Researcher: The target is a helix-turn-helix domain protein from Collinsella: MQLTAKDPTAQLIDELDEVIANFKKRMAEQPMPCGSRALAFAMQAGLPPRMTYNVSDTAKYLGVDVKTLREEHKAGRLAFIIPVGQERGARIKVDEVDRWLAEN

The starting binder is a nanobody, numbered sequentially along its chain: QVQLQESGGGLVQAGGSLRLSCAASGTTRNFLYMGWYRQAPGKERELVAGIKLGGKTNYADSVKSRFTISRDNAKNTVYLQMNSLKPEDTAVYYCAASNTFSIDPDYWGQGTQVTVSS

Backbone model:
Amino acid sequence: MQLTAKDPTAQLIDELDEVIANFKKRMAEQPMPCGSRALAFAMQAGLPPRMTYNVSDTAKYLGVDVKTLREEHKAGRLAFIIPVGQERGARIKVDEVDRWLAEN
Amino acid sequence: QVQLQESGGGLVQAGGSLRLSCAASGTTRNFLYMGWYRQAPGKERELVAGIKLGGKTNYADSVKSRFTISRDNAKNTVYLQMNSLKPEDTAVYYCAASNTFSIDPDYWGQGTQVTVSS
Repeated sequence: MQLTAKDPTAQLIDELDEVIANFKKRMAEQPMPCGSRALAFAMQAGLPPRMTYNVSDTAKYLGVDVKTLREEHKAGRLAFIIPVGQERGARIKVDEVDRWLAEN
Repeated sequence: QVQLQESGGGLVQAGGSLRLSCAASGTTRNFLYMGWYRQAPGKERELVAGIKLGGKTNYADSVKSRFTISRDNAKNTVYLQMNSLKPEDTAVYYCAASNTFSIDPDYWGQGTQVTVSS
């Protein structure tokens, strides 16, 4: 028994099946569960997983000089934070590193 | 002392391919920008391709789709795969690097000759 090939409903179902298959493929290819490239780099560098790292550890997991990160901060391209109530000990959020790598 | 050393240049027939490599020495640190520039006799040096630490690339229009830049941060090395070469691609090719995302490099290699014959 052979179905008629031009049924509009069957064609729409085929298109939906293709979309679903593409979504399943893209979900299987998703990056690490945390969704952060910077965090992945930090873990590959042997650092414990954190939401922020000091400037030295950030330089370590990116493989760049601390001076490079400080110059990017001075230029306004890379934000540092200092925890509330502290005078020093600048840290860099993994989300900020992710943004910085993506936009530059 | 940071040094950039190009390799892979030479003579090739039109339509052929070459792969250039540039290794950085004198540092273990990655650059925010690495790139390839070229200069033909009597012409100004021009950007060919650049690649940033995050992987973003840019290409001169004249080489887009034919050339591919890539980098290996673990080896501190940048590559330029040049396909479908034309006589117009004949030039000295220079590796360059910067500690900013600017396309104005801080460091330059000595260059490698690429000659494409018809």

How does it sit?

Modeller: Its CDR1 lies along the target's Leu62 to Asp65 loop and reaches Thr68, Glu72 and Trp100. CDR2 meets Arg37 and the target's C-terminal end, while CDR3 touches Glu72, Trp100 and Asn104. All structures and outcomes here are computed predictions, not measurements.

Researcher: The first round puts isoleucine in place of Asn30, in CDR1. The asparagine hydrogen-bonds to the target's Leu62 backbone and touches Gly63.

Modeller: It ranks better and becomes the template, the design that subsequent swaps build on. The Leu62 bond goes, but the backbone bond to Gly63 stays, so a nonpolar side chain may suit this loop.

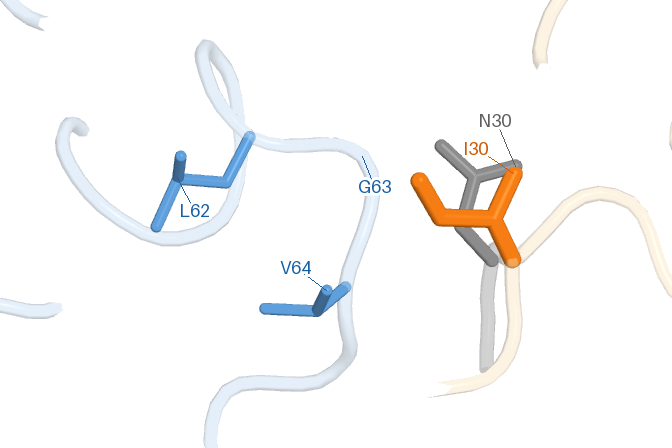
Isoleucine in place of Asn30 near Leu62, Gly63 and Val64, with the old side chain gray, the new orange and target residues blue. These views use one predicted model apiece and draw its polar contacts as dashes; the text counts only contacts that most of the models share.

Researcher: What about asparagine in place of Arg29, which lies against the target's Val64 and salt-bridges to Asp65?

Modeller: Predicted binding is stronger, and the swap is kept. Asparagine touches both residues and hydrogen-bonds to Asp65. Apparently a shorter, neutral donor is enough here.

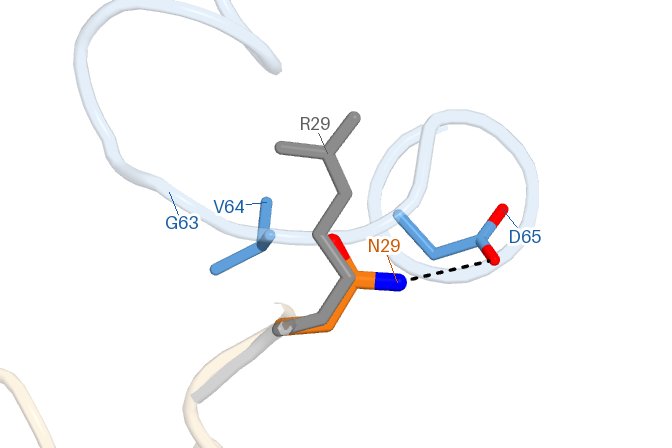
Asparagine in place of Arg29, by the target's Val64 and Asp65.

Researcher: Next, tyrosine in place of that Asn29, with glutamine in place of Phe101. This CDR3 ring rests on the target's Glu72, Trp100 and Asn104.

Modeller: The pair ranks far worse. Tyrosine loses the Asp65 bond, and glutamine bonds to Glu72 and Asn104 but leaves Trp100. Either loss could be responsible.

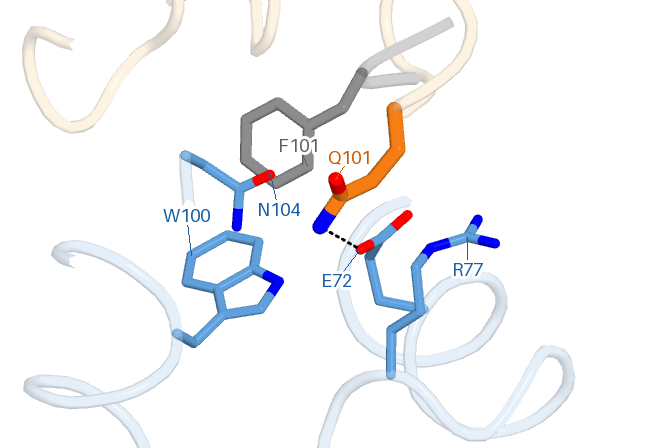
Glutamine in place of Phe101, with the target's Glu72, Arg77, Trp100 and Asn104.

Researcher: And tyrosine in place of Phe101, alone, at that same patch?

Modeller: That is predicted to weaken binding. The ring touches the same three target residues, so the contacts don't explain the drop.

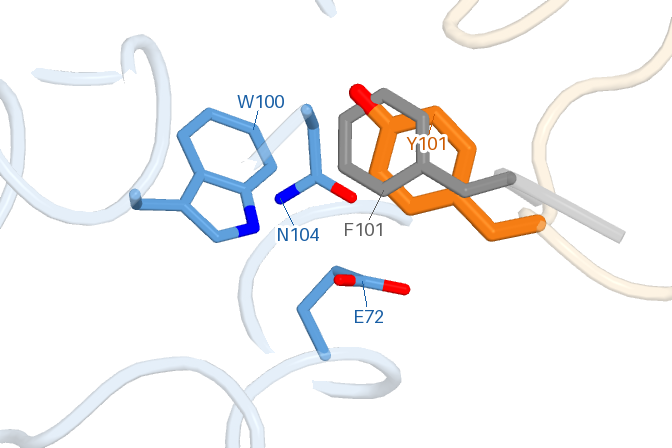
Tyrosine in place of Phe101, facing the target's Glu72, Trp100 and Asn104.

Researcher: How about lysine in place of Asn99, a CDR3 residue that only grazes the target's Thr68?

Modeller: It ranks worse and is dropped. Lysine does form a salt bridge with Asp65, but pairing charges also means shedding bound water, which may offset the gain.

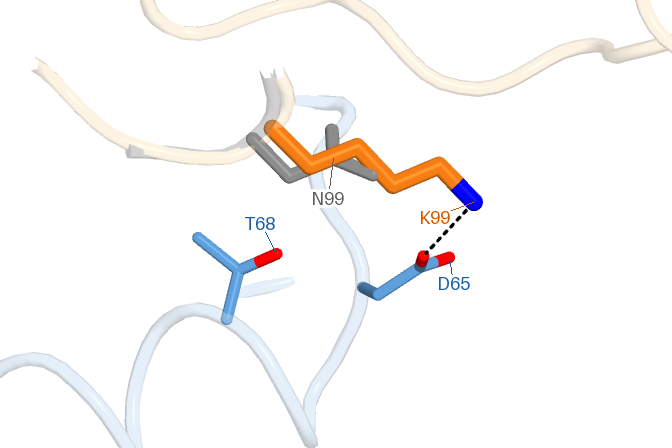
Lysine in place of Asn99, near the target's Asp65 and Thr68.

Researcher: Now leucine in place of both Gly54 and Phe101. The CDR2 glycine's backbone bonds to the target's Arg37 and Asn104, and the ring covers Trp100.

Modeller: This ranks far worse, with no reliable binding pose. Crowding at the glycine or loss of the ring could explain it.

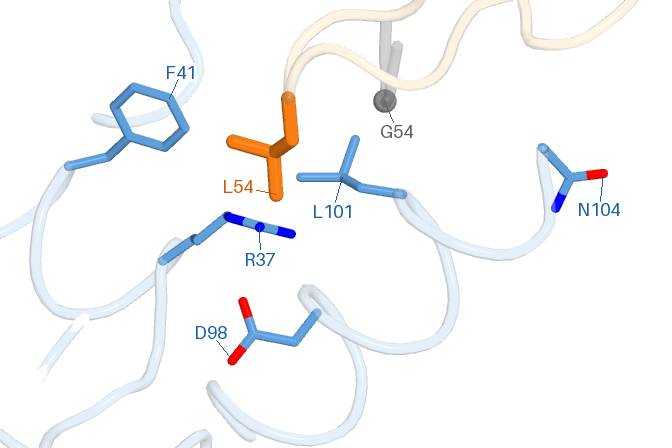
Leucine in place of Gly54, among the target's Arg37, Phe41, Leu101 and Asn104.

Researcher: What of lysine in place of Leu32, with leucine in place of Lys52? Leu32 in CDR1 nestles against the target's Thr68, Glu72 and Trp100; Lys52 in CDR2 touches Asn104.

Modeller: Again the design ranks far worse and cannot be placed with confidence. Burying a charge beside Trp100 could be costly, but the two effects are entangled.

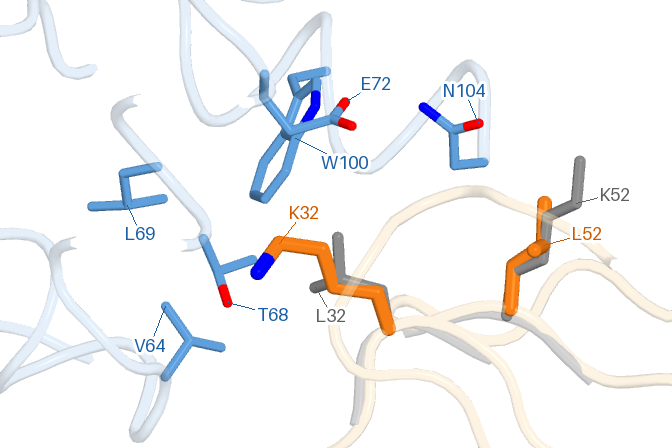
Lysine in place of Leu32 and leucine in place of Lys52, overlaid on the earlier pose near the target's Thr68, Glu72, Trp100 and Asn104.

Researcher: Take serine in place of Asn29, which contacts the target's Val64 and Asp65, plus lysine in place of Asn99, which skims Thr68.

Modeller: Together they are predicted to boost binding, and both enter the template. Serine hydrogen-bonds to Asp65, while lysine salt-bridges to it and bonds to Thr68 through its backbone. Since lysine alone ranks worse, the smaller serine may help the two share Asp65.

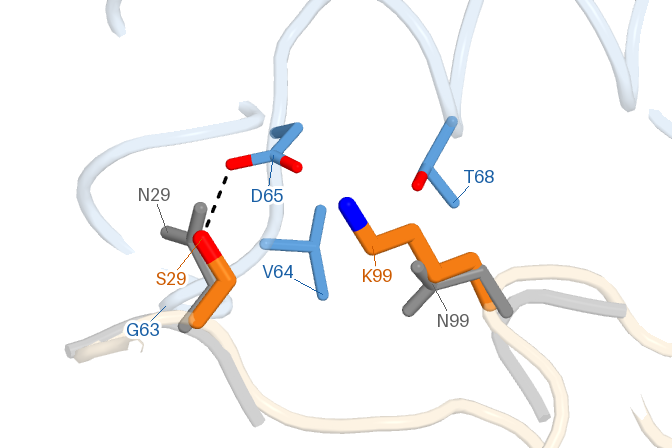
Serine in place of Asn29 and lysine in place of Asn99, around the target's Asp65 and Thr68.

Researcher: And lysine in place of Gly55, in CDR2, where contact with the target's Asn104 is marginal?

Modeller: Predicted binding is weaker. Lysine adds no firm contact, and the binder's Gly54 loses its bond to Arg37, suggesting that the loop shifts.

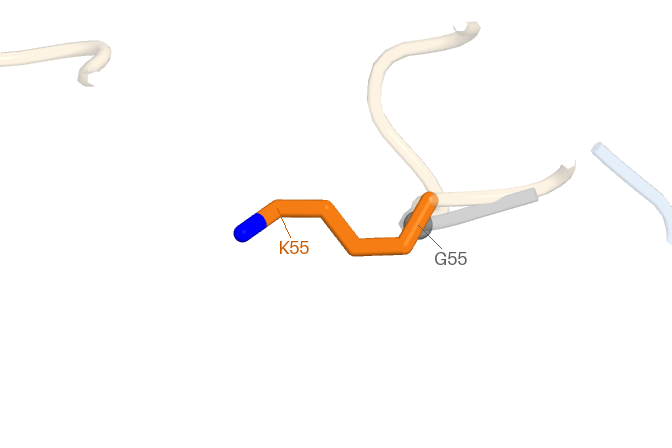
Lysine in place of Gly55, with no target residue near enough to show.

Researcher: What about valine in place of Phe101, which now bonds to the target's Glu72 through its backbone while covering Trp100 and Asn104?

Modeller: That swap is predicted to diminish binding greatly. Valine only brushes Glu72, Arg77 and Asn104, and is probably too short to reach Trp100.

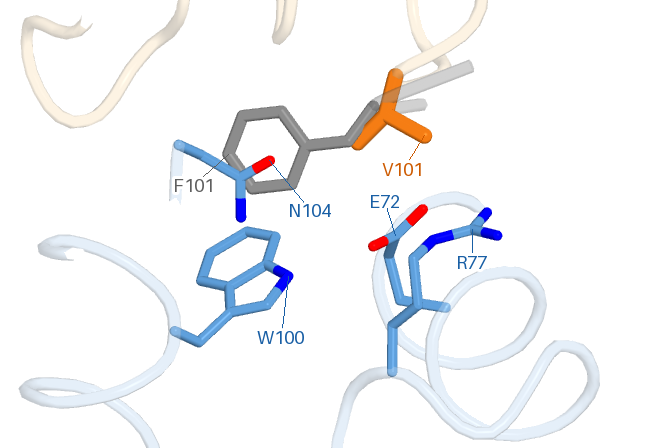
Valine in place of Phe101, with the target's Glu72, Arg77, Trp100 and Asn104.

Researcher: Next come tyrosine in place of Leu32, against the target's Thr68, Glu72 and Trp100, and phenylalanine in place of Lys99, which holds Asp65 and Thr68.

Modeller: The combination ranks far worse and yields no trustworthy pose. Tyrosine may be too bulky, and phenylalanine cannot form a salt bridge; either might matter.

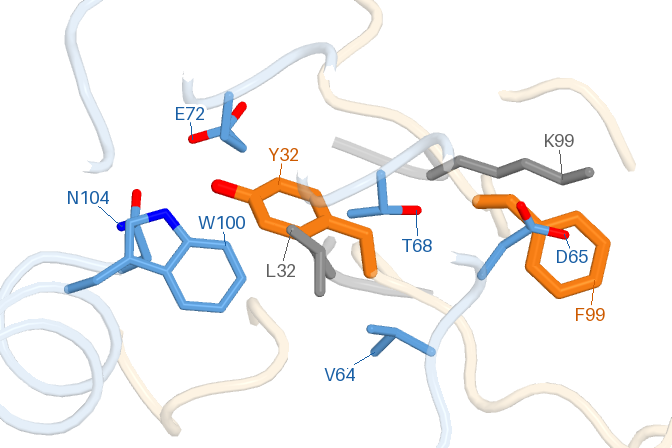
Tyrosine in place of Leu32 and phenylalanine in place of Lys99, near the target's Asp65, Thr68, Glu72 and Trp100.

Researcher: How about leucine in place of Gly54, bonded to the target's Arg37 and Asn104, with tryptophan in place of Ser102, a CDR3 residue lightly touching Glu72 and Arg77?

Modeller: Those rank far worse, leaving the binder's placement uncertain. Both add bulk, perhaps more than the interface can take.

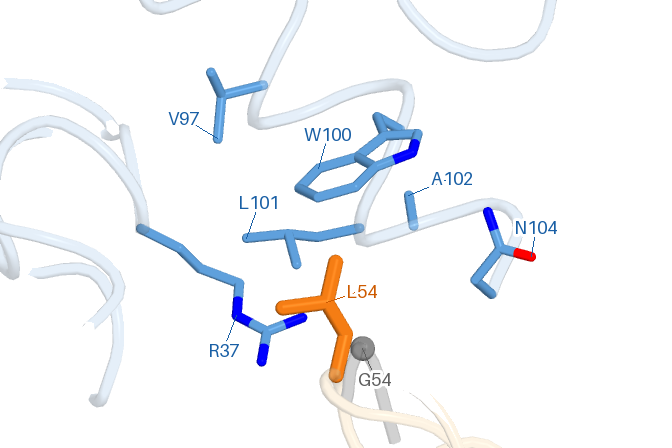
Leucine in place of Gly54, overlaid on the earlier pose by the target's Arg37, Leu101 and Asn104.

Researcher: Consider tyrosine in place of Phe101, on the target's Trp100 patch, with arginine in place of Ile103, a CDR3 residue without lasting target contact.

Modeller: This pair is predicted to strengthen binding and is carried forward. Tyrosine keeps the ring's packing, arginine just reaches the target's Glu71, and the binder's Ser102 gains a bond to Arg77. Positive charge may suit the nearby glutamates, but arginine has no round of its own to show that.

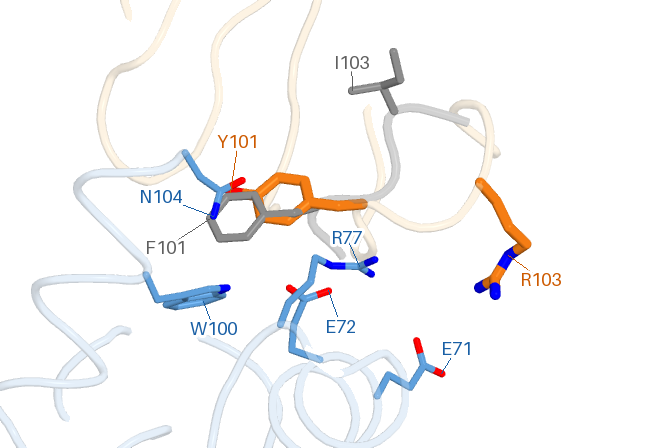
Tyrosine in place of Phe101 and arginine in place of Ile103, by the target's Glu71, Glu72, Arg77 and Trp100.

Researcher: And leucine in place of Lys52 by itself, where the lysine leans on the target's Asn104?

Modeller: It ranks far worse, and no dependable pose emerges. Asn104 ends the target chain as shown, so its polar side chain and terminal carboxylate may favor lysine. This swap could also account for the earlier result with Lys32.

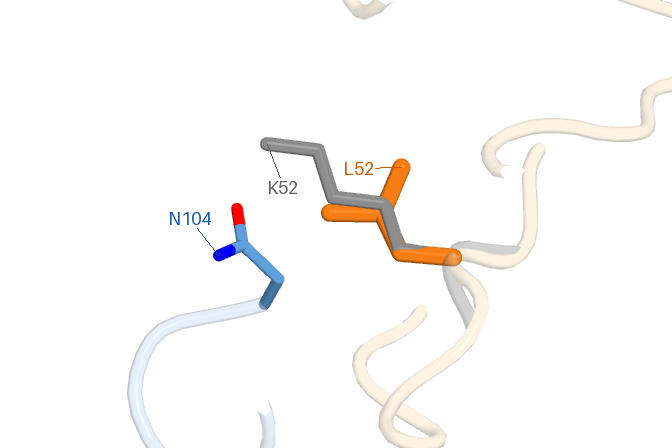
Leucine in place of Lys52, overlaid on the earlier pose beside the target's Asn104.

Researcher: Now glycine in place of Ser29, which bonds to the target's Asp65, and leucine in place of Gly54, which bonds to Arg37.

Modeller: Predicted binding is much weaker. Glycine's backbone still bonds to Asp65, and leucine touches the target's Arg37, Phe41 and Leu101. But the Arg37 bond goes, and the binder's Leu53 leaves the target's Trp100 and Leu101, so the added bulk may displace CDR2.

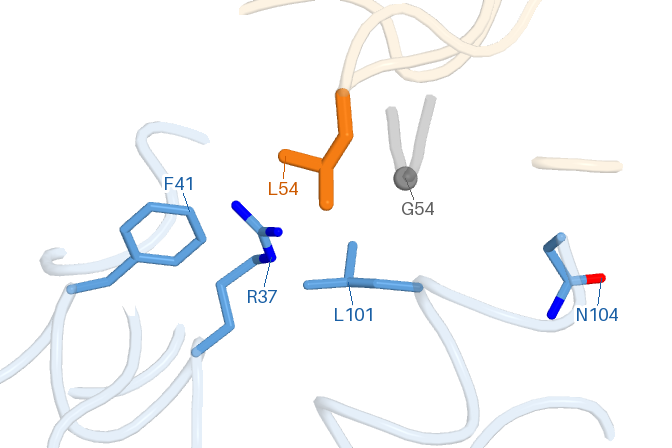
Leucine in place of Gly54, against the target's Arg37, Phe41 and Leu101.

Researcher: What of valine in place of Ile30, which meets the target's Gly63 and Val64, with phenylalanine in place of Tyr101, over Glu72, Trp100 and Asn104?

Modeller: They rank worse. Valine touches Gly63 but not Val64, and although the ring keeps its partners, the binder's Lys99 and Ser102 lose their bonds to Thr68 and Arg77. Neither swap can be singled out.

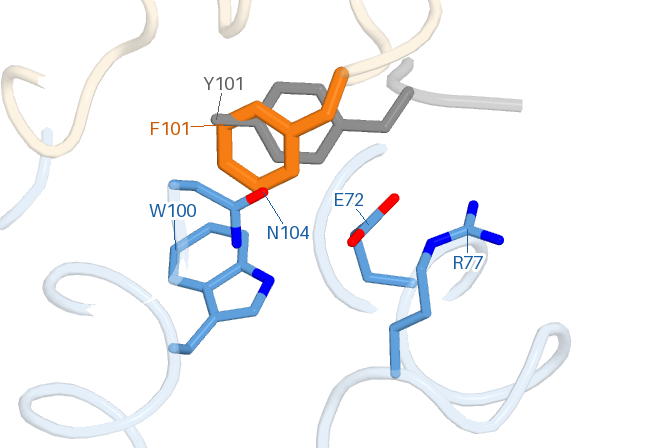
Phenylalanine in place of Tyr101, with the target's Glu72, Arg77, Trp100 and Asn104.

Researcher: And valine in place of Tyr101, on that same patch?

Modeller: The swap is predicted to weaken binding sharply. Contact with the target's Trp100 disappears, as does Ser102's bond to Arg77, again suggesting that this position needs a ring.

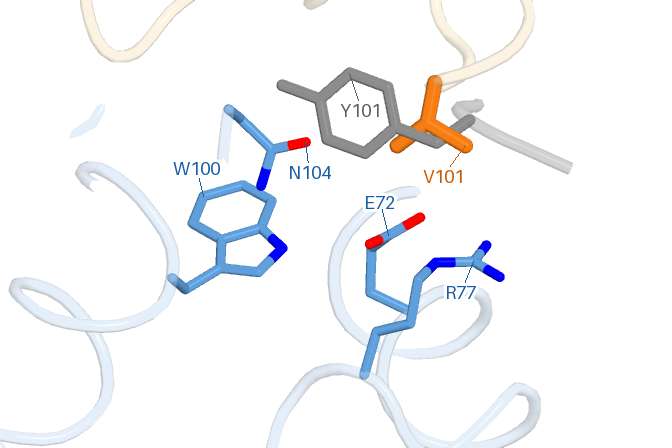
Valine in place of Tyr101, facing the target's Glu72, Arg77, Trp100 and Asn104.

Researcher: How about threonine in place of Gly55, which hardly meets the target's Asn104?

Modeller: It ranks far worse. Threonine gains a backbone bond to Asn104, but the binder's Gly54 loses Arg37, just as with lysine here. The loop probably relies on glycine's backbone freedom.

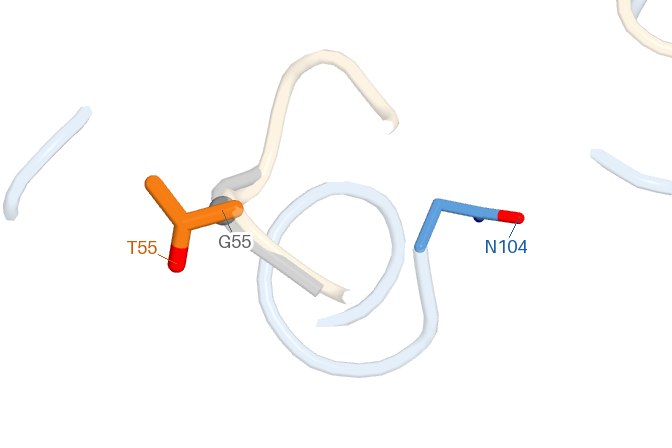
Threonine in place of Gly55, beside the target's Asn104.

Researcher: Which design is best overall?

Modeller: The template carrying Ser29, Ile30, Lys99, Tyr101 and Arg103 ranks far better than the start and has a confidently predicted interface: QVQLQESGGGLVQAGGSLRLSCAASGTTSIFLYMGWYRQAPGKERELVAGIKLGGKTNYADSVKSRFTISRDNAKNTVYLQMNSLKPEDTAVYYCAASKTYSRDPDYWGQGTQVTVSS

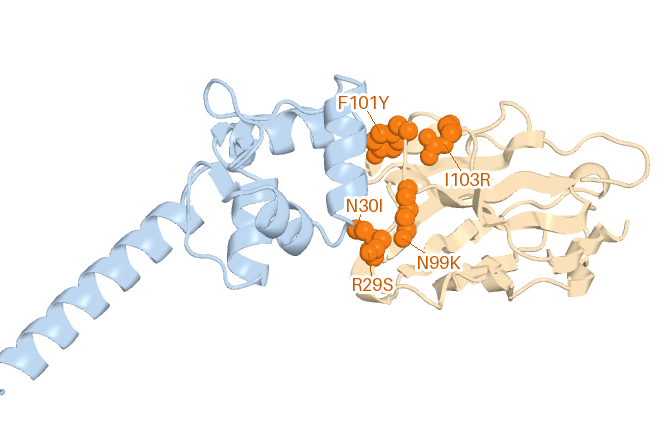
The whole final complex, target pale blue and binder pale orange, with side chains that differ from the start as orange spheres.

Researcher: What does this target want from a binder?

Modeller: The predictions favor an aromatic ring at binder position 101 over the target's Glu72, Trp100 and Asn104: tyrosine when paired with Arg103, though phenylalanine ranks better in an earlier template. The binder's Leu32 and Leu53 also cover Trp100, and Ser102 bonds to Arg77. Along the target's Gly63 to Asp65 loop, they favor nonpolar Ile30, with small, polar Ser29 and charged Lys99 sharing Asp65. In CDR2, they favor Lys52 by the target's Asn104 and glycines at 54 and 55, preserving the backbone bond to Arg37.

They disfavor losing the ring at 101, leucine at 52 and side chains at 55. Leucine at 54 and lysine or tyrosine at 32 also look risky, though they appear only in paired swaps.